# Mutating a nanobody against YlxP-like protein

The target is YlxP-like protein: MSIGSLIIEAMIYNAQSLKQKRSVTKSVAARLKQRLNVSIAEINHQDVWQRTEWAIVSVSAEKKQAEKELQKAISILETYNDLEITNITWEWL

The starting nanobody, numbered sequentially like the target: EVQLVESGGGVVQPGRSLRLSCAASGFTFSEYNMHWVRQAPGKGLEWIGNIFKKGNSYYNPSLKSLVTISRDDSTNTLYLQMNSLRAEDTAIYYCARNNRYSGVPGGTVGIFAYWGKGTLVTVSS

Predicted structure:
């Protein structure tokens, strides 16, 4: 059993209000949950317009499968216009 | 091998304009966001702005009226236009490519894995 997590910090450059930012972060969470077997939560910057930090977690019998799911999560994030990942930290349990 | 080579620096008088170039090779330039960063003598790094692969640009609010970033995907070149230069704009100017994290699951990876050597701009009478 492997538990993998990503701590992802990102900028949402086109957000000009908390409402606009939350629209983007809700879209991300919904799309990841729809496409992947992961858990996601915003863990910092909840009250900041253009910054966010997520924790994204995947559990699998094999490390390679959890890694594959987390790599897919990164790829999906990279499809968003005007959003840019600024830091990723991988952790394994 | 990813290479970024800045050029166009030099000594300029206050109030003048200057355009810096960054020649990119070793990767598919049109698929990457690009950034400009500068470092004044004895200071930390200062982010100037970026340009997304689709052409949108975002700027450090303190520099927004003074700089314009553009790209030419046909020549793999990134540009920084600077206007109304001041002595405080004296710095080494770097272009940087955003990171893409692929296939290496471990540790911490920041936004910029690849940087040029920089080009020095000196604003002096």
């Amino acid at each position: 059993m492997s538990i993998g997590s990503l701590i992802i910090e990102a900028m949402i450059y086109n957000a000009q209000s908390l409402k606009q930012k939350r629209s983007v972060t809700k879209s991300v969470a919904a799309r990841l949950k729809q496409r992947l077997n992961v858990s996601i939560a915003e863990i910092n910057h909840q009250d900041v317009w253009q910054r966010t930090e997520w924790a994204i977690v995947s559990v699998s019998a094999e490390k390679k499968q959890a890694e594959k799911e987390l790599q897919k999560a990164i790829s999906i994030l990279e499809t968003y216009n005007d959003l840019e990942i600024t830091n990723i930290t991988w952790e394994w349990l | 091998e990813v290479q970024l080579v800045e050029s166009g620096g030099g000594v300029v008088q206050p109030g003048r304009s200057l355009r810096l170039s960054c020649a990119a090779s070793g990767f598919t330039f049109s698929e990457y966001n690009m950034h400009w960063v500068r470092q004044a003598p004895g200071k930390g790094l200062e982010w100037i702005g970026n340009i997304f692969k689709k052409g949108n640009s975002y700027y450090n609010p303190s520099l927004k009226s003074l700089v314009t970033i553009s790209r030419d995907d046909s020549t793999n070149t990134l540009y920084l236009q600077m206007n109304s230069l001041r002595a405080e704009d004296t710095a080494i100017y770097y272009c940087a490519r955003n990171n893409r994290y692929s296939g290496v699951p471990g540790g911490t990876v920041g936004i910029f894995a690849y940087w040029g050597k920089g080009t020095l701009v000196t604003v002096s009478s």

All structures and binding outcomes here are computational predictions, not measurements.

## CDR2 and CDR3 along the target's strand

The first mutant combines K54->R in CDR2 with G110->S and I111->Q in CDR3. K54 rests against the target's N81, and G110 grazes its strand residues T86 and N87. I111 lies against target E84 and T86, sharing a backbone hydrogen bond with T86.

The mutant ranks far higher and becomes the reference, the design on which further mutations are made. R54 and S110 touch what their predecessors did, while Q111 keeps the backbone bond and adds a hydrogen bond to E84. Nearby, the binder's F52 gains contact with target N81 and E84, although N56 and Y58 lose their bonds to target D82. An amide probably suits the E84 carboxylate better than a hydrocarbon does, but the three mutations share the credit.

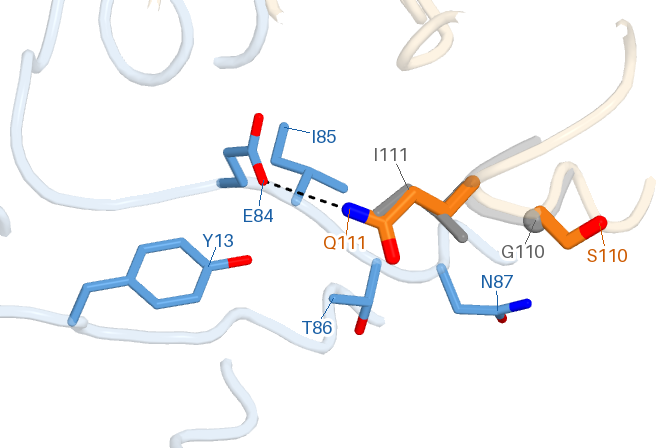
I111->Q and G110->S beside target E84, T86 and N87, with old side chains in gray, new ones in orange and target residues in blue. Throughout, dashed lines are the polar contacts of just the one model drawn; some don't hold up in repeat predictions, and the text doesn't count them.

Next come F52->I, N98->Y and G103->S. The F52 ring sits against the target's Y13 and its stretch from N81 to E84. N98 lightly touches target E84 and I85, and the G103 backbone bonds to Q71 on the target's helix.

Predicted affinity decreases sharply, so the reference stays. No reliable bound structure emerges. Isoleucine may be a poor substitute for a broad, flat ring, though either of the other mutations could be responsible.

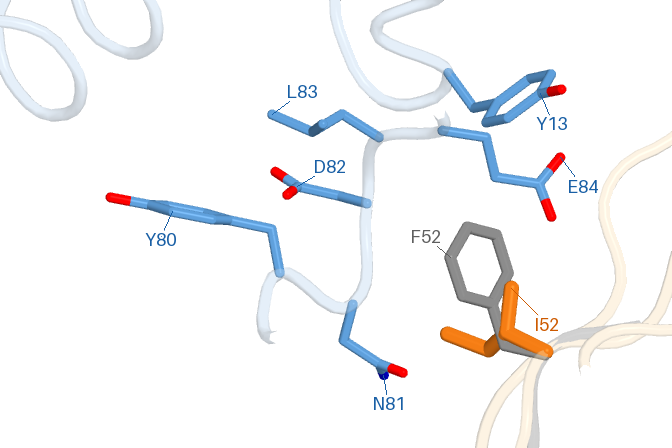
F52->I overlaid on the reference pose, near target Y13 and N81 to E84.

Y101->G and T108->Y both alter CDR3. Y101 lies against target I85 and I88, hydrogen bonds to the backbone of I85 and T86, and reaches E78 through its own backbone. T108 bonds to target T89.

This pair ranks far worse and cannot be placed on the target with confidence. Glycine removes both the ring and the hydroxyl of Y101, a plausible cost, and tyrosine may be too long to replace T108.

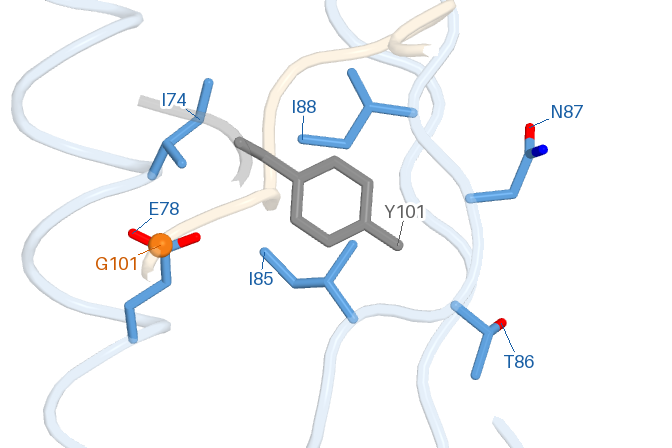
Y101->G overlaid on the reference pose, with target E78, I85, T86 and I88.

Another mutant carries F52->M, T108->G and V109->G. F52 covers the patch beside target Y13, T108 bonds to target T89, and V109 pairs backbone to backbone with target I88.

The predicted effect is strongly negative, and the binding geometry is uncertain. Consecutive glycines could loosen the segment that pairs with the target's strand, while methionine lacks the flat face of phenylalanine.

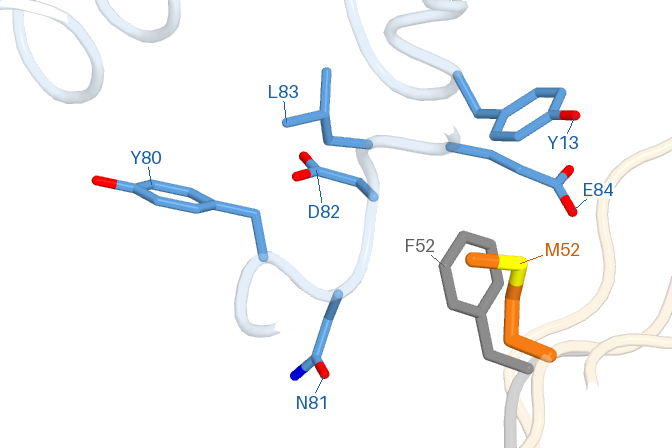
F52->M beside target Y13 and N81 to E84.

## The target's helix and the loop around N81

R54->F and P105->S change separate edges of the interface. R54 leans on the target's N81, and P105 on E67 in its helix.

The mutant ranks higher and is carried forward as the new reference. F54 touches target T79 as well as N81, while S105 hydrogen bonds to E67 and lies against both E67 and target W90. The binder's neighboring V104 gains a backbone bond to target Q71. Wider coverage by the ring and a hydroxyl facing the carboxylate could both help, but their effects cannot be separated.

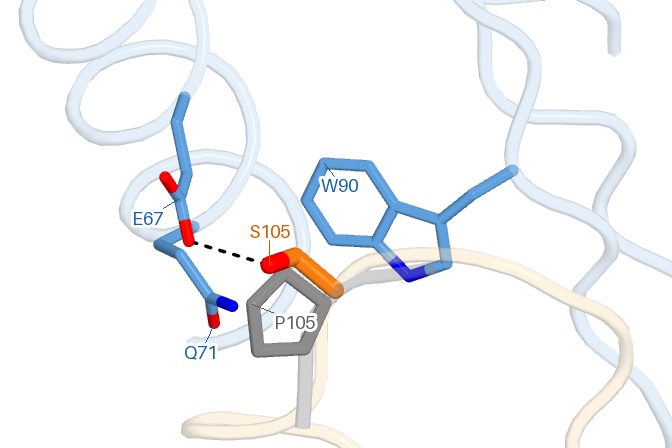
P105->S with target E67, Q71 and W90.

Within CDR2, K53->Y is paired with N56->H. K53 only brushes the target's E78, and N56 bonds to the backbone of target N81.

These mutations are expected to reduce affinity greatly, and the reference is kept. With no dependable pose, the cause is unclear. Losing a positive charge near E78 is one possibility, and crowding the loop with rings is another.

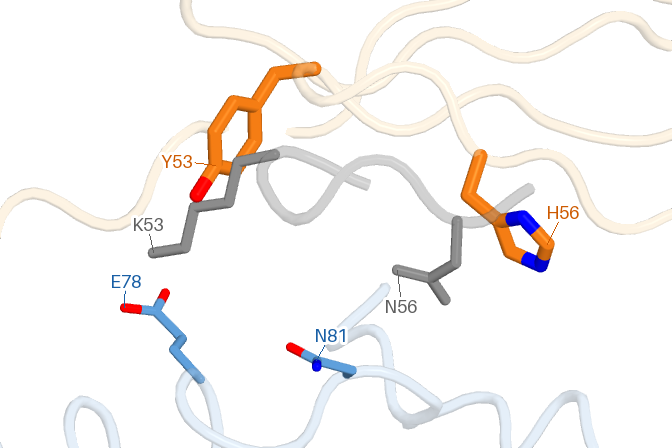
K53->Y and N56->H near target E78 and N81.

The next mutations are F54->I and G107->P. F54 spans target T79 and N81, while G107 makes a backbone bond with target W90.

The mutant ranks lower. I54 keeps N81 but no longer reaches T79. P107 preserves the backbone bond, although the binder's S105 stops resting against target E67. The smaller side chain at 54 or a proline-stiffened CDR3 could account for the decline.

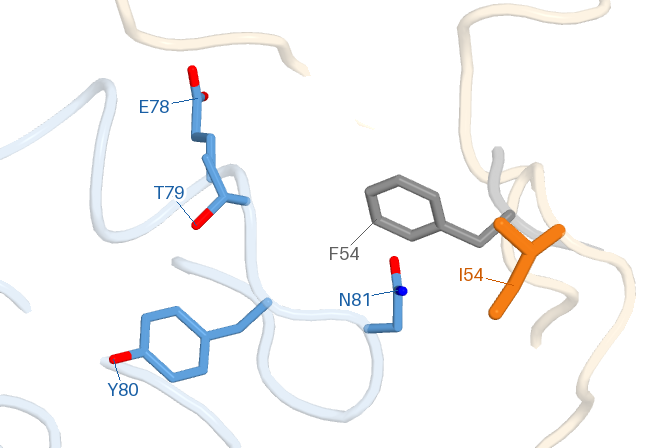
F54->I beside target T79 and N81.

F52->P comes with V109->I. F52 contacts the target's Y13 and N81 to E84, and V109 holds target I88 through the backbone.

Predicted affinity decreases steeply, with no trustworthy model of the complex. Valine to isoleucine is a modest change, so suspicion falls more on proline, which removes the aromatic ring and constrains the CDR2 backbone.

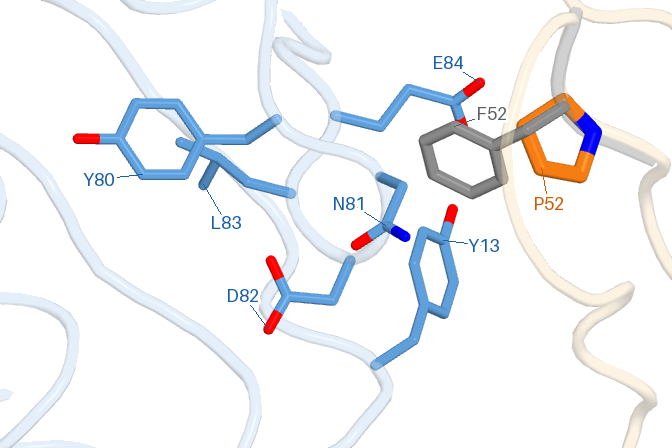
F52->P overlaid on the reference pose, near target Y13, D82 and L83.

## Polar contacts around E84 and the strand

Y101->F, S110->G and Q111->L each remove a polar group. Y101 bonds to the backbone of target I85 and T86, S110 now bonds to target N87, and Q111 to target E84.

Together they rank worse than the reference. F101 still lies against target I85 and I88, and L111 keeps its backbone pairing with T86, but the side-chain hydrogen bonds at these positions are gone. This suggests that packing alone does not replace the polar contacts along the strand.

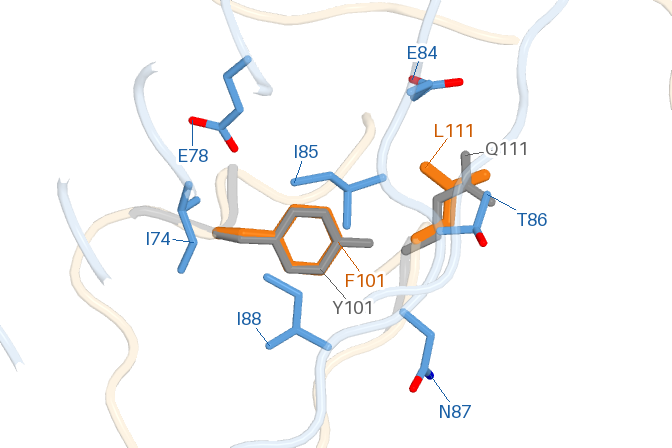
Y101->F and Q111->L with target E78 and E84 to I88.

Consider N56->F with S110->T. In the reference, N56 bonds to the backbone of target N81, and S110 to target N87.

The predicted effect is negative. Both bonds disappear, leaving F56 hardly in contact with N81 and T110 only skimming T86 and N87. Phenylalanine has no polar group to offer, and threonine's extra methyl may turn its hydroxyl away from the position serine adopts.

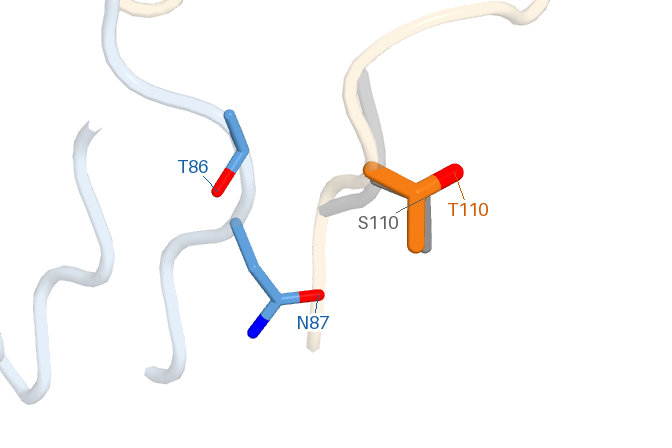
S110->T beside target T86 and N87.

F54->R, R100->F and G107->E redistribute charge. F54 covers target T79 and N81, R100 grazes target E78, and G107 pairs with the backbone of target W90.

This mutant ranks far lower and yields no reliable pose. Arginine at 54 is tolerated in the earlier reference, so it is unlikely to explain the whole drop. Removing a positive charge at 100 and adding a negative one at 107 may suit this acidic surface poorly.

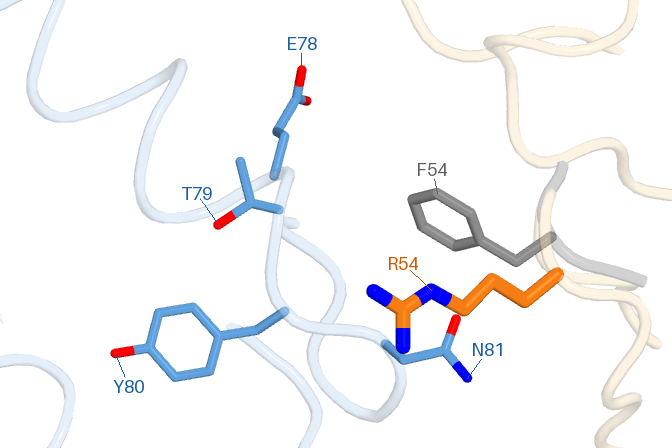
F54->R near target E78 to N81.

N33->D in CDR1 is combined with T108->E. N33 hydrogen bonds to the target's E84, and T108 to its T89.

The pair is expected to reduce affinity substantially, and its placement on the target is unresolved. Aspartate would replace a hydrogen bond donor with a negative charge beside E84, making repulsion a reasonable guess. Glutamate may also fail to reproduce threonine's short bond to T89.

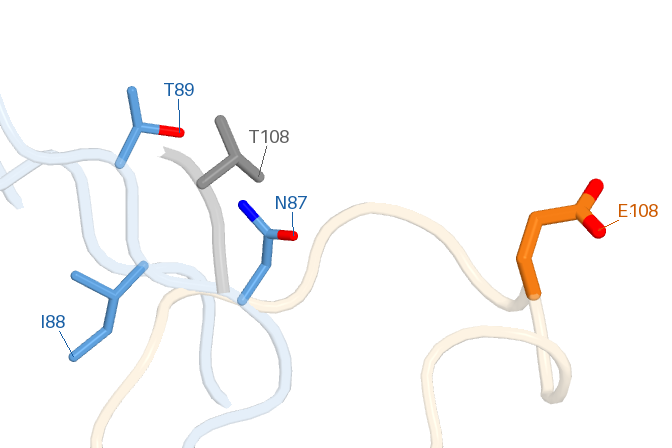
T108->E overlaid on the reference pose, with target N87, I88 and T89.

N56->H, G107->Y and Q111->W all introduce rings. N56 and G107 bond to the target's backbone at N81 and W90, respectively, while Q111 bonds to target E84 and T86.

The result ranks far worse. H56 bonds to N81, and W111 keeps the bonds to E84 and T86 while also reaching target M11. However, Y107 loses the backbone pairing with W90, and the binder's N50 and Y101 lose their bonds to target E84 and I85, respectively. The added bulk seems to disturb existing bonds more than the new contacts can repay.

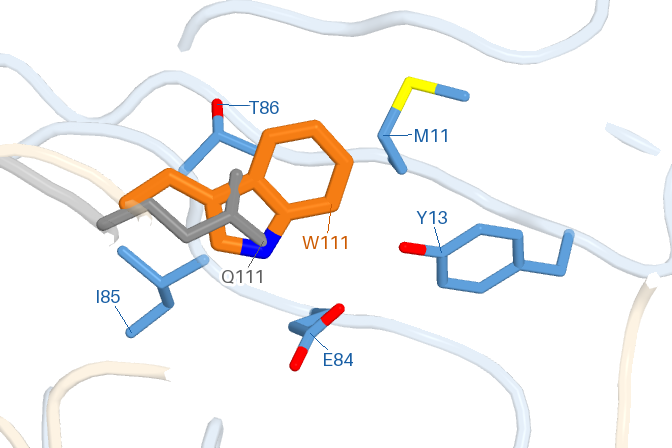
Q111->W among target M11, Y13, E84 and T86.

Now take N98->R, Y101->F and Q111->R. N98 rests against target E84, Q111 bonds to it, and Y101 bonds to the target's backbone at I85 and T86.

Predicted affinity decreases markedly, even though R98 forms a salt bridge with E84. R111 retains only its backbone bond to T86, F101 lacks the hydroxyl's bonds, and the binder's N50 loses its bonds to target Y13 and E84. Long arginines may disrupt the compact polar network here despite their complementary charge.

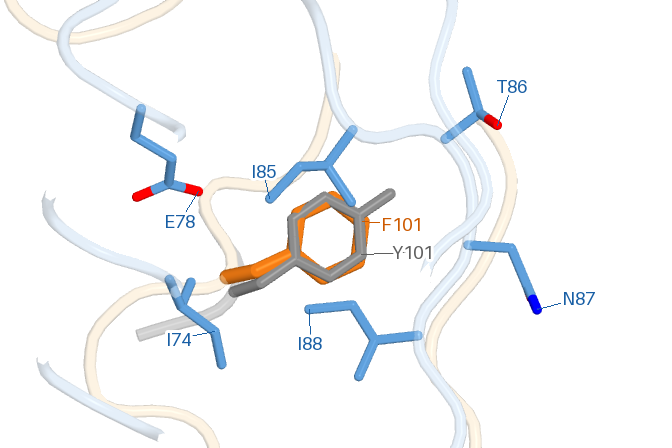
Y101->F with target E78, I85, T86 and I88.

## The patches beside Y13 and W90

F52->L and N56->D both fall in CDR2. F52 lies across target Y13 and N81 to E84, and N56 bonds to the N81 backbone.

The mutant ranks much lower, without a credible bound arrangement. Leucine, like the other replacements at 52, is not aromatic, which hints that the ring matters, though none is tested alone. Aspartate could also be repelled by the target's nearby D82.

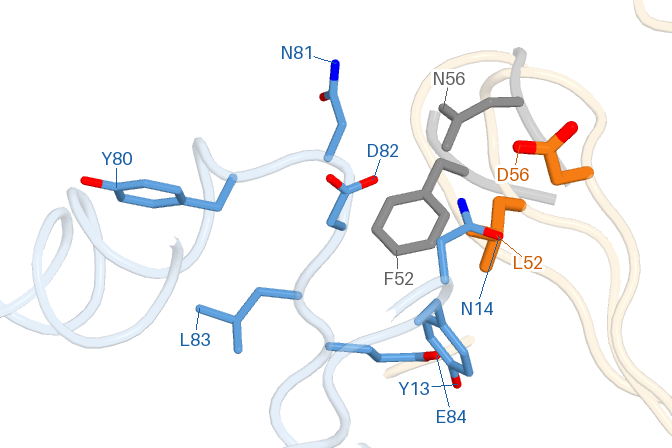
F52->L and N56->D near target Y13, N81, D82 and E84.

N33->I is joined by V104->L and S105->G. N33 bonds to target E84, the V104 backbone bonds to target Q71 and W90, and S105 bonds to target E67 while touching W90.

The predicted effect is large and negative, and no pose is certain enough to read contacts from. Neither isoleucine nor glycine can make a side-chain hydrogen bond, so lost partners for E84 and E67 are a plausible cause.

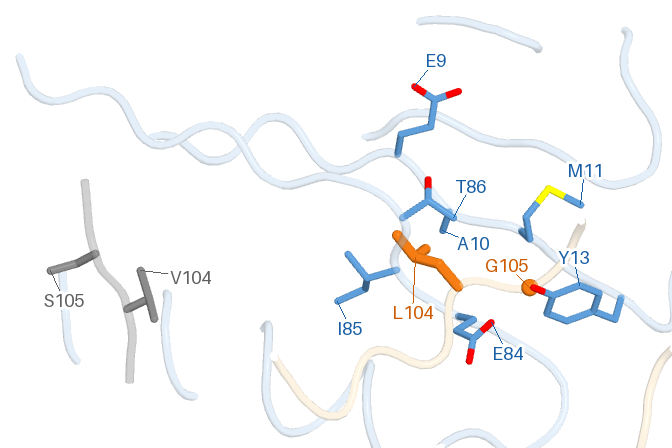
V104->L and S105->G overlaid on the reference pose, with target M11, Y13 and E84 to T86 drawn.

## What the target wants from a binder

The best design carries K54->F, P105->S, G110->S and I111->Q. It ranks far higher than the start, and its interface is predicted with moderate confidence.

Its sequence is: EVQLVESGGGVVQPGRSLRLSCAASGFTFSEYNMHWVRQAPGKGLEWIGNIFKFGNSYYNPSLKSLVTISRDDSTNTLYLQMNSLRAEDTAIYYCARNNRYSGVSGGTVSQFAYWGKGTLVTVSS

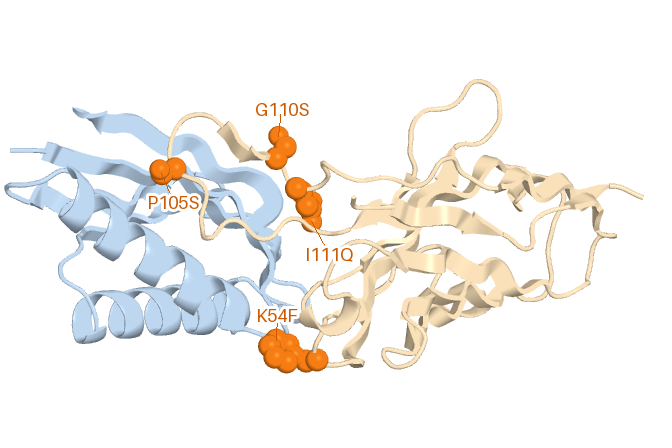
The whole final complex, with the target in pale blue, the binder in pale orange and side chains that differ from the start as orange spheres.

The predictions favor a CDR3 that runs along the target's strand, with the backbone of binder positions 107, 109 and 111 bonded to target W90, I88 and T86. They favor glycine at 107, tyrosine at 101 for both its ring and its hydroxyl, and small hydroxyl side chains at 105, 108 and 110, facing target E67, T89 and N87. Target E84 appears best served by the binder's polar N33, H35, N50 and Q111. In CDR2, the preferred arrangement has phenylalanine at 52 against target Y13 and the N81 loop, another at 54 over T79 and N81, and asparagine at 56.

Because every mutant combines mutations, these preferences at single positions remain inferences. With that caution, the predictions argue against removing the rings at 52 and 101, adding acidic residues against this acidic surface, crowding E84 with large side chains, and giving up existing hydrogen bonds for extra bulk.